# Side-chain substitutions in an antibody Fv directed at a NifU N-terminal domain

The target is a NifU N-terminal domain-containing protein of the NIF system, which assembles iron–sulfur clusters. The site comprises a helical stretch near its N terminus, the loop that follows, and neighbouring residues from later in the chain.

Target sequence: MSLYQDHILDHYHNPRNYGNLPHATHHAEALNPTCGDSLALDLNIEDGIIKEVGFTGKGCAISLASASLLFEEAKGKETVKMQVLAPEDVLKLTGLALSPVRMKCALLSLETLKKALKSK

Starting Fv: VH: EVQLLESGPELVRLGASVKVSCKASGYSFTYYRMYWVKQSHGKSLEWIGYINFYGASASYNQKFKGKATLTVDKSSSTAFMHLNSLTSEDSAVYYCARLTYDPKLRQYKSYWGQGTSVTVSS VL: DIVMTQAAPSVPVTPGESVSISCRSSKSLLTDLELDLLYWFLQRPGQSPQLLIYRVSKRASGVPDRFSGSGSGTAFTLRISKVEAEDVGVYYCMQHLQFPLTFGGGTKLDVK

Predicted complex (target, then binder):
């Protein structure tokens, strides 16, 4: 039994930072066309620091839990460090060995984050 | 320890409204959804909806859209459920609940309020 | 909505005996994590429900090992070995695969 399955399941049942931000400075949405999973992310960025995050989404357990993990990790971080995040860093957060198809589910969060950082 | 304390029993008239509170203590509540559950006498449990404290975002079972409204007050660590236009079918016990994961124990646990009895009289 | 069915509304049992409670779902509860999101709750007389089993077979915190769960897909079983007097109550299955969350009708354990 994997230690990480219950941790991932917790982030699916209780996503951190779930909801819209009322006065977000940055916003992005992304869709995984293969499975139809979608994420929307709001960021409040001040002086190059991600101060607040808010997200919503529809999708499988892996995509929603990965979003919860990544966006909570991004809170308080410098935008320049988040912009250079590699797929391997995000997959490490999940702690799962994923097939290529499931890696796409997990990486929807990273795509959404990078889009949001490039918005205005 | 972790506790969910609901407001006391309510006897209300047909057509009125009632507001049930659920105060969370003993644990950080901002990460956990608060679920609301209805149990009519002698019947099973029915999910009403949930609310996230962080963004105050709520989601409802379609059966309860328009009947129930969920809100939170983060400063008092309290969740609320408002029921409007009460009928006899709204007489039930109402629970708030959470499903939490303890990383030290690597186990899930549920926390439930003691239940709030709502009785709708004509 | 996913319909959860517990065919037996009650089951009599003598203390020290074992019992099984069945639950069926109208759809497979399997996620992309290869886990079935089936949960069991116990509601003792006069008390709030409490989680017994999550993910079909995992015991919640504080739940003794005489409680075990099994099954997959659409058919699930809760087994209670060596039933004790404190095990009286109503047992509910629940799915957390999709909203709305739905519960079975409950199975009362009638401890003699």
């Amino acid at each position: 039994m994997s230690l990480y399955q219950d941790h991932i399941l917790d982030h699916y049942h209780n996503p951190r930072n779930y909801g819209n931000l009322p006065h977000a400075t940055h916003h992005a949405e992304a869709l995984n066309p293969t499975c139809g999973d979608s994420l929307a992310l709001d960021l409040n960025i001040e002086d190059g620091i991600i101060k607040e995050v808010g997200f919503t989404g529809k999708g499988c357990a892996i995509s929603l839990a990965s979003a919860s993990l990544l966006f909570e990790e991004a809170k308080g971080k410098e935008t320049v460090k988040m912009q250079v995040l590699a797929p391997e860093d995000v997959l490490k957060l999940t702690g799962l060995a994923l097939s290529p198809v499931r890696m796409k589910c997990a990486l929807l969060s990273l795509e959404t984050l990078k889009k949001a950082l490039k918005s205005k | 320890e972790v506790q969910l304390l609901e407001s006391g029993p309510e006897l209300v008239r047909l057509g009125a409204s009632v507001k049930v509170s659920c105060k969370a203590s003993g644990y950080s509540f901002t990460y956990y959804r608060m679920y609301w559950v209805k149990q009519s006498h002698g019947k099973s449990l029915e999910w009403i909806g949930y609310i996230n404290f962080y963004g105050a975002s709520a989601s409802y079972n379609q059966k309860f859209k328009g009947k129930a409204t969920l809100t939170v007050d983060k400063s008092s660590s309290t969740a609320f459920m408002h029921l409007n236009s009460l009928t006899s079918e709204d007489s039930a016990v109402y629970y708030c609940a959470r499903l939490t994961y303890d990383p030290k124990l690597r186990q899930y646990k549920s926390y439930w309020g003691q239940g709030t009895s709502v009785t709708v009289s004509s | 909505d996913i319909v959860m069915t517990q065919a037996a509304p009650s089951v009599p049992v003598t203390p020290g005996e074992s019992v099984s409670i069945s639950c069926r779902s109208s759809k497979s509860l399997l996620t992309d994590l290869e886990l079935d999101l089936l949960y069991w709750f116990l509601q003792r007389p006069g008390q709030s429900p409490q989680l017994l089993i999550y993910r079909v077979s995992k015991r919640a915190s504080g739940v003794p090992d005489r409680f075990s769960g099994s099954g997959s897909g659409t058919a699930f079983t809760l087994r209670i070995s060596k039933v004790e007097a404190e095990d009286v109550g109503v047992y509910y299955c629940m799915q957390h695969l999709q909203f709305p969350l739905t519960f079975g009708g409950g199975t009362k354990l009638d401890v003699k």

All structures and outcomes described here come from computational prediction, and none has been measured. Numbering is sequential along each chain and follows no antibody scheme. Binder residues are marked VH or VL, and unmarked residues belong to the target. Each candidate is compared with the parent sequence, the best design up to that point.

## VH Y35I

With VH Y35I, the predicted association with the target seems to hold. The CDR-H1 tyrosine only grazes His13, and isoleucine makes no lasting contact. VH Leu99 also loses its packing on His13, apparently at little cost. The parent sequence is retained.

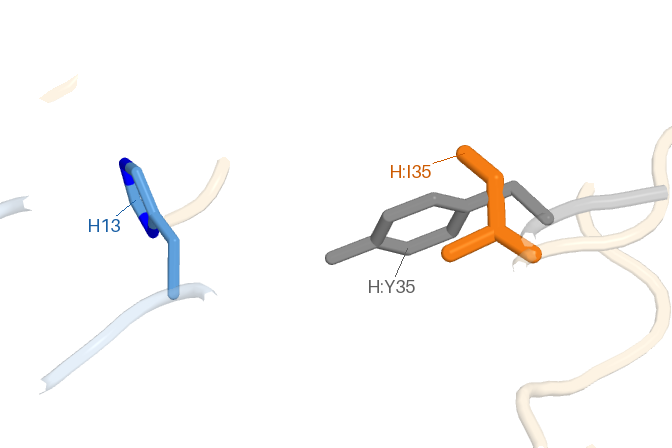
VH Y35I near His13, with the old side chain in gray, the new one in orange and target residues in blue. Only one of the repeated predictions is pictured each time, with dashes for its possible hydrogen bonds; the text goes by what most predictions agree on, which may be fewer bonds.

## VH S57V

Were the binder to take on VH S57V, the expected result would be improved binding. The CDR-H2 serine hydrogen-bonds to the backbone of Tyr18, whereas valine packs against Tyr18 and Gly19. Nonpolar contact with this loop is probably worth more than a hydrogen bond that water could also supply. This candidate becomes the parent sequence.

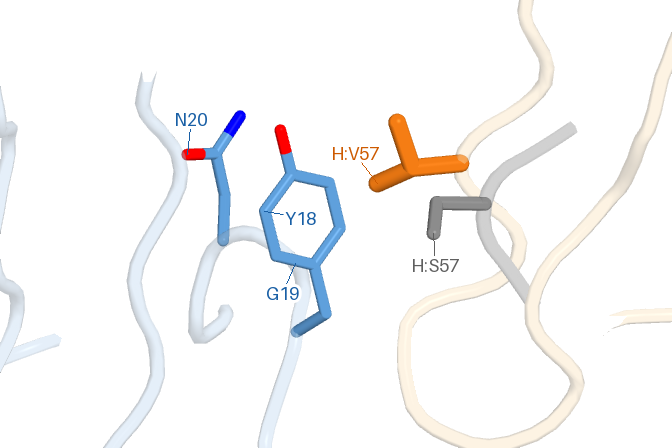
VH S57V beside Tyr18, Gly19 and Asn20.

## VL L35R

The VL L35R substitution compromises predicted affinity. In CDR-L1, leucine packs on Gln5, while arginine hydrogen-bonds to it; elsewhere, VH Val57 loses touch with Gly19. The new bond may not repay the lost packing and the cost of restraining a long, charged side chain. Leucine stays.

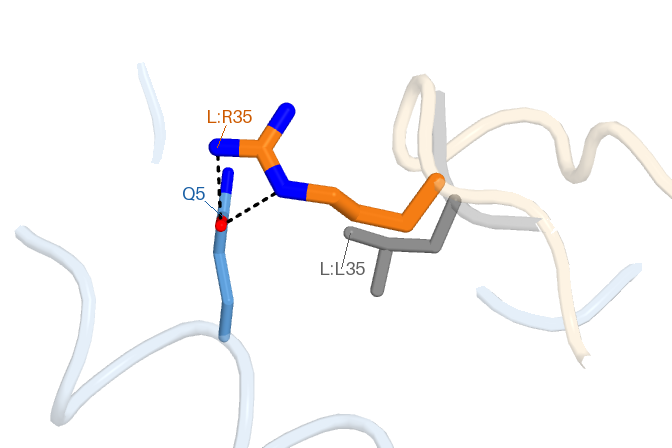
VL L35R beside Gln5.

## VL Y39L

The computed annotation for VL Y39L is affinity-neutral. Leucine cannot make the hydrogen bond that this CDR-L1 tyrosine forms with His13, and it finds no other stable partner. The VH contacts rearrange, with VH Arg33 shifting from Pro15 to His13 and VH Tyr54 gaining Tyr18. Either the bond matters little or these shifts compensate. The substitution is not adopted.

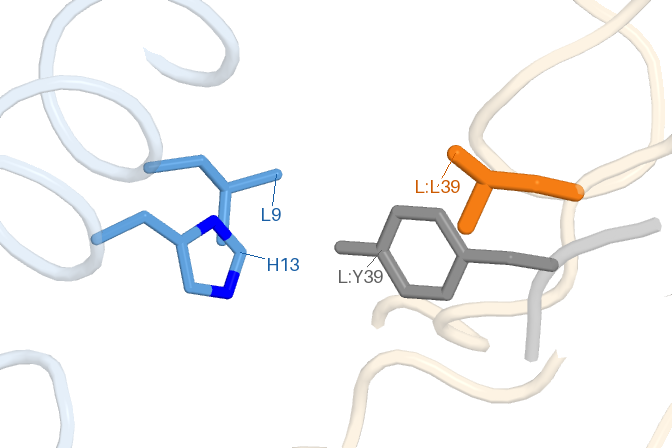
VL Y39L with Leu9 and His13.

## VH Y108W

The predicted consequence of VH Y108W is strengthened binding. The CDR-H3 tyrosine hydrogen-bonds to the backbone at Asp6 and Asp10 and packs on both, as well as on Leu9 and His13. Tryptophan hydrogen-bonds to Asp6 and packs on Leu9, Asp10 and His13, while VL Glu34 loses its packing on Arg102. The broader indole ring plausibly covers the helix better while still offering a hydrogen-bond donor. Tryptophan joins the parent sequence.

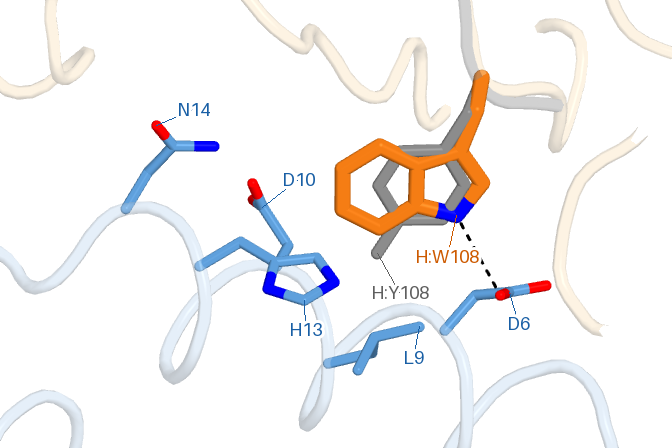
VH Y108W against Asp6, Leu9, Asp10, His13 and Asn14.

## VH L99P, VL L33Q and VL L35Q

With VH L99P, VL L33Q and VL L35Q together, the predicted association seems to deteriorate sharply. In the parent sequence, VH Leu99 of CDR-H3 packs on His13 and hydrogen-bonds to Asn14 through its backbone. VL Leu33 rests on Ile8, Ala61 and Ile62, and VL Leu35 on Gln5.

The variant cannot be placed reliably on the target, so its contacts are unknown. Proline lacks a backbone NH and restricts the loop, and the glutamines make a nonpolar surface polar. Any of these could contribute, and none is kept.

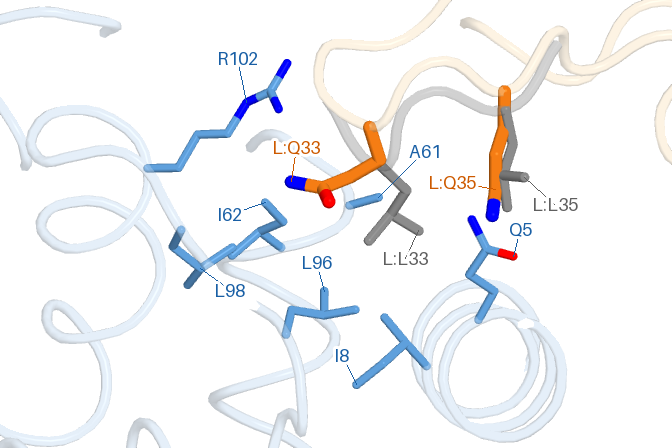
VL L33Q and VL L35Q, laid onto the earlier design's pose, near Gln5, Ile8, Ala61 and Ile62.

## VL H96W

Were the binder to take on VL H96W, no change in binding would be expected. Histidine and tryptophan at this CDR-L3 position both pack on His13 and hydrogen-bond to it, which suggests that either ring can do the job. VL Tyr39 loses its own bond to His13, and VH Tyr54 gains packing on Tyr18. The parent sequence stands.

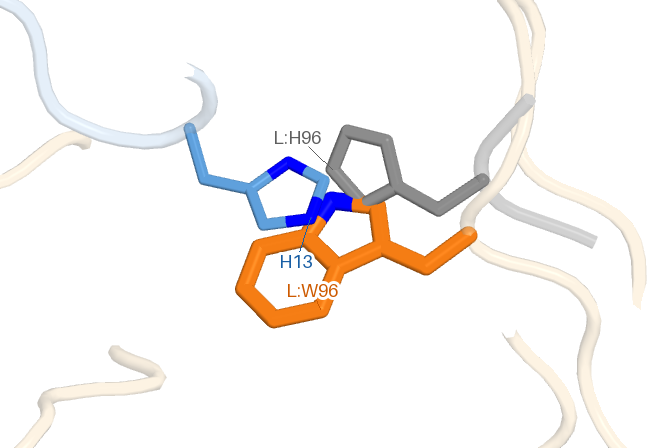
VL H96W beside His13.

## VL L33A

The VL L33A substitution spares predicted affinity. Alanine keeps the contact with Ile62 but no longer reaches Ile8 or Ala61. Its neighbours adjust, with VL Asp32 packing on Arg102 and VL Arg55 hydrogen-bonding to Gln5. A large side chain thus appears unnecessary here, although alanine is not carried forward.

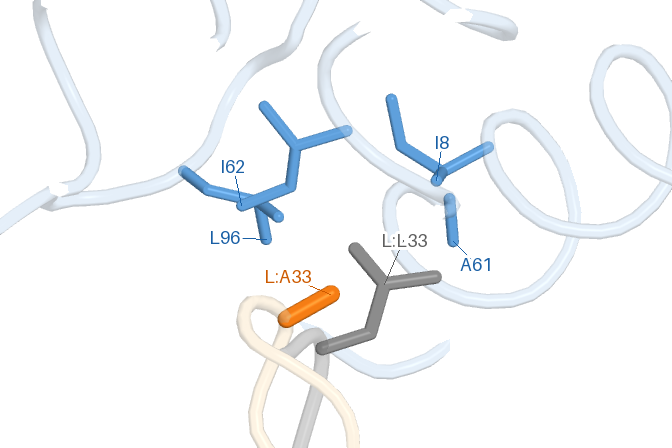
VL L33A facing Ile8, Ala61, Ile62 and Leu96.

## VL L33I

VL L33I is annotated, by prediction, as affinity-neutral. Isoleucine retains Ile8 and Ile62, exchanges Ala61 for Leu9 and Leu96, and hydrogen-bonds to Gln5 through its backbone. The wider reach brings no evident benefit, as though this hydrophobic patch were indifferent to side-chain shape. Leucine remains.

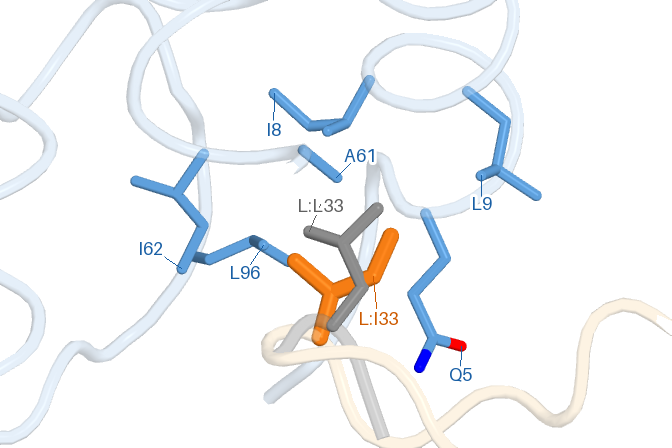
VL L33I among Gln5, Ile8, Leu9, Ala61, Ile62 and Leu96.

## VH Y54N, VH L99P and VH Y101N

The modelled consequence of combining VH Y54N, VH L99P and VH Y101N is greatly weakened binding. VH Tyr54 of CDR-H2 packs on Asn17 and hydrogen-bonds to the Val53 backbone, whereas asparagine merely brushes Asn17 and Tyr18. In CDR-H3, proline loses the leucine's contacts with His13 and Asn14, and asparagine loses the tyrosine's packing on Asp6 and Asp10.

The disturbance spreads: VH Asp102 approaches Asp10 and VH Lys104 approaches Arg16, both pairings of like charge, and other contacts with Tyr18 and Leu3 disappear. VH L99P is common to both sharply weakened candidates, which makes it a suspect, but it is never tested alone. The parent sequence is unchanged.

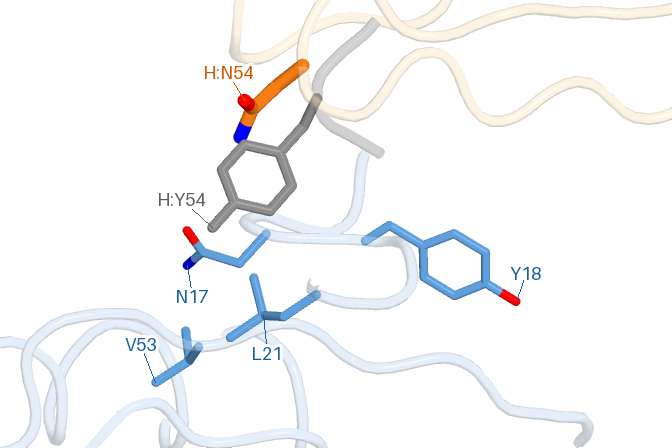
VH Y54N with Asn17, Tyr18, Leu21 and Val53.

## VH Y31K, VH K104S and VL H96W

With VH Y31K, VH K104S and VL H96W, the modelled association seems to hold. Lysine in CDR-H1 packs on Arg16 as the tyrosine does, despite bringing a like charge close. VH position 104, in CDR-H3, has no persistent contact as either lysine or serine, and VL Trp96 again engages His13 while VL Tyr39 lets go. Solvent may screen the repulsion, or the changes may offset one another. None is adopted from this candidate.

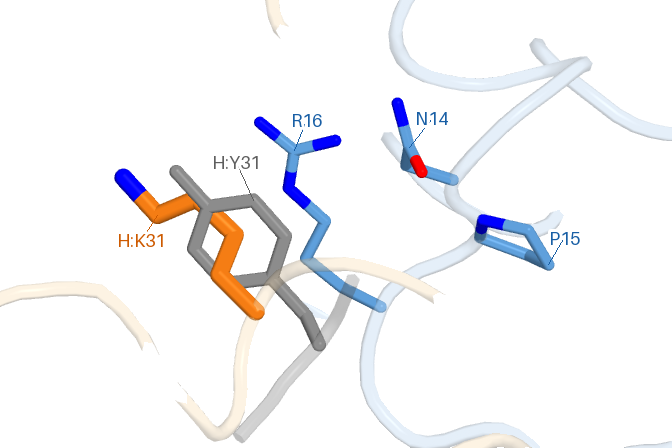
VH Y31K beside Asn14, Pro15 and Arg16.

## VH Y31H

Were the binder to take on VH Y31H, its predicted binding would be about the same. Histidine packs on Arg16 just as tyrosine and lysine do, so this contact seems to ask little of the side chain. Tyrosine is retained.

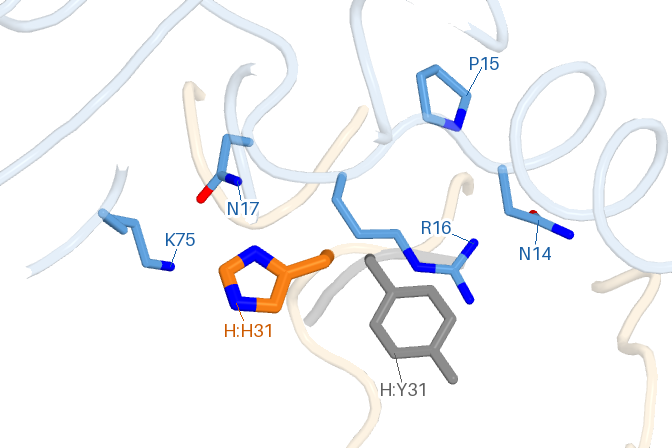
VH Y31H near Arg16 and its neighbours Asn14, Pro15 and Asn17.

## VL L33F

The VL L33F substitution spares computed affinity. Phenylalanine keeps Ile8, Ala61 and Ile62 and adds Leu96, while VL Asp32 gains packing on Arg102 and VH Tyr31 on Asn14. With alanine, isoleucine and phenylalanine all matching leucine, the patch appears to accept nonpolar groups of very different sizes without rewarding bulk. The parent sequence again stands.

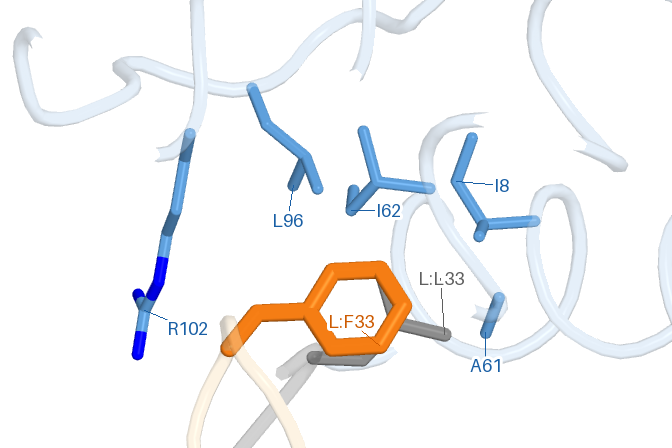
VL L33F with Ile8, Ala61, Ile62, Leu96 and Arg102.

## VL T31N, VL D32E and VL H96W

The predicted annotation for VL T31N, VL D32E and VL H96W together is affinity-enhancing. In CDR-L1, asparagine lightly touches Leu9, where threonine has no regular partner. VL Asp32 packs on Cys60 and Ile62, bonds to the backbone of Ala61 and Ile62, and bonds to Arg102 through its own backbone. Glutamate keeps only the bond to Ala61, but packs across Cys60, Ala61, Ile62 and Arg102. VL Trp96 preserves the histidine's contacts with His13, although VH Trp108 no longer packs there.

Because VL H96W is neutral alone, the gain probably involves the CDR-L1 changes, perhaps through the longer reach of glutamate. Their contributions cannot be separated, and all three substitutions enter the parent sequence.

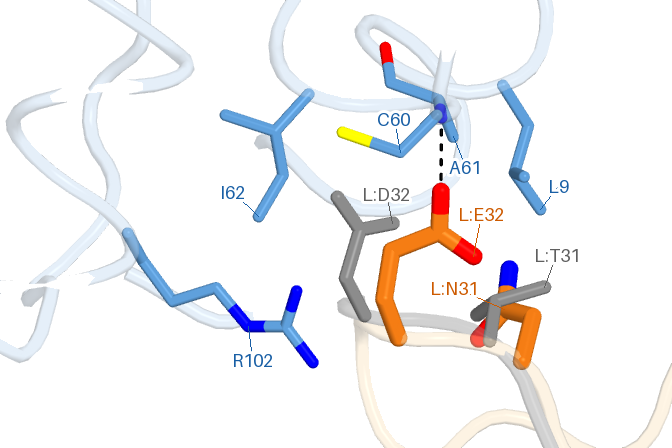
VL D32E and VL T31N with Leu9, Cys60, Ala61, Ile62 and Arg102.

## VH P103K

The expected consequence of VH P103K is preserved binding. The CDR-H3 proline has no sustained contact with the target, whereas lysine packs on His7. This added contact may be too peripheral to matter, and proline stays.

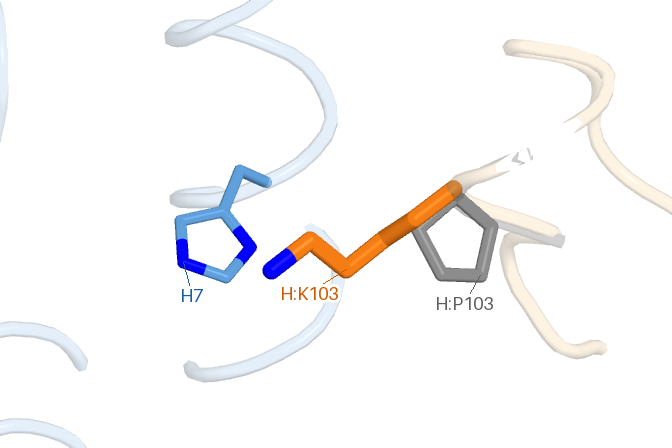
VH P103K beside His7.

## The resulting design

The best design carries VH S57V, VH Y108W, VL T31N, VL D32E and VL H96W. Its interface is modelled with confidence, and it is predicted to bind far better than the starting Fv.

Final Fv: VH: EVQLLESGPELVRLGASVKVSCKASGYSFTYYRMYWVKQSHGKSLEWIGYINFYGAVASYNQKFKGKATLTVDKSSSTAFMHLNSLTSEDSAVYYCARLTYDPKLRQWKSYWGQGTSVTVSS VL: DIVMTQAAPSVPVTPGESVSISCRSSKSLLNELELDLLYWFLQRPGQSPQLLIYRVSKRASGVPDRFSGSGSGTAFTLRISKVEAEDVGVYYCMQWLQFPLTFGGGTKLDVK

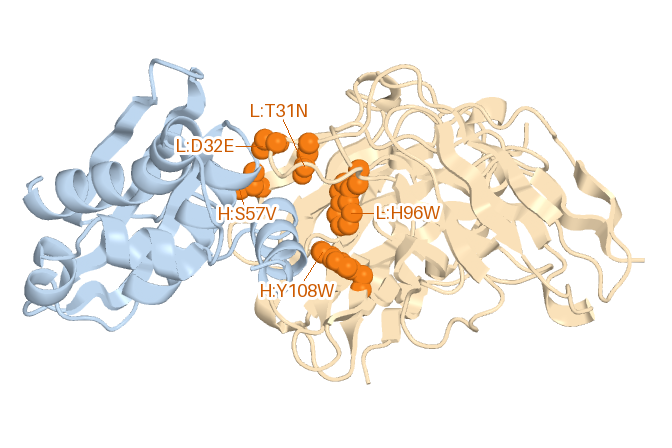
The final complex, with the target in pale blue, the binder in pale orange and side chains that differ from the start as orange spheres.

## What the target wants from a binder

The predictions favor aromatic cover over the N-terminal helix: tryptophan at VH 108 on Asp6, Leu9 and Asp10, accompanied by VH Tyr101 and a salt bridge from VL Arg55 to Asp6. His13 accepts either histidine or tryptophan at VL 96. Along the following loop, they favor a small nonpolar side chain at VH 57 against Tyr18, while VH Tyr54 spans Asn17, Tyr18 and the Val53 backbone. Between Cys60, Ala61, Ile62 and Arg102, glutamate at VL 32 is favored in the company of VL Asn31 and VL Trp96.

VL 33 accommodates nonpolar residues from alanine to phenylalanine, and VH 31, VH 35, VH 103 and VL 39 tolerate the replacements tried. The predictions disfavor arginine in place of VL Leu35. They also warn against proline at VH 99 combined with polar replacements for either the CDR-L1 leucines or VH Tyr54 and VH Tyr101, although the share of each substitution in those losses is unresolved.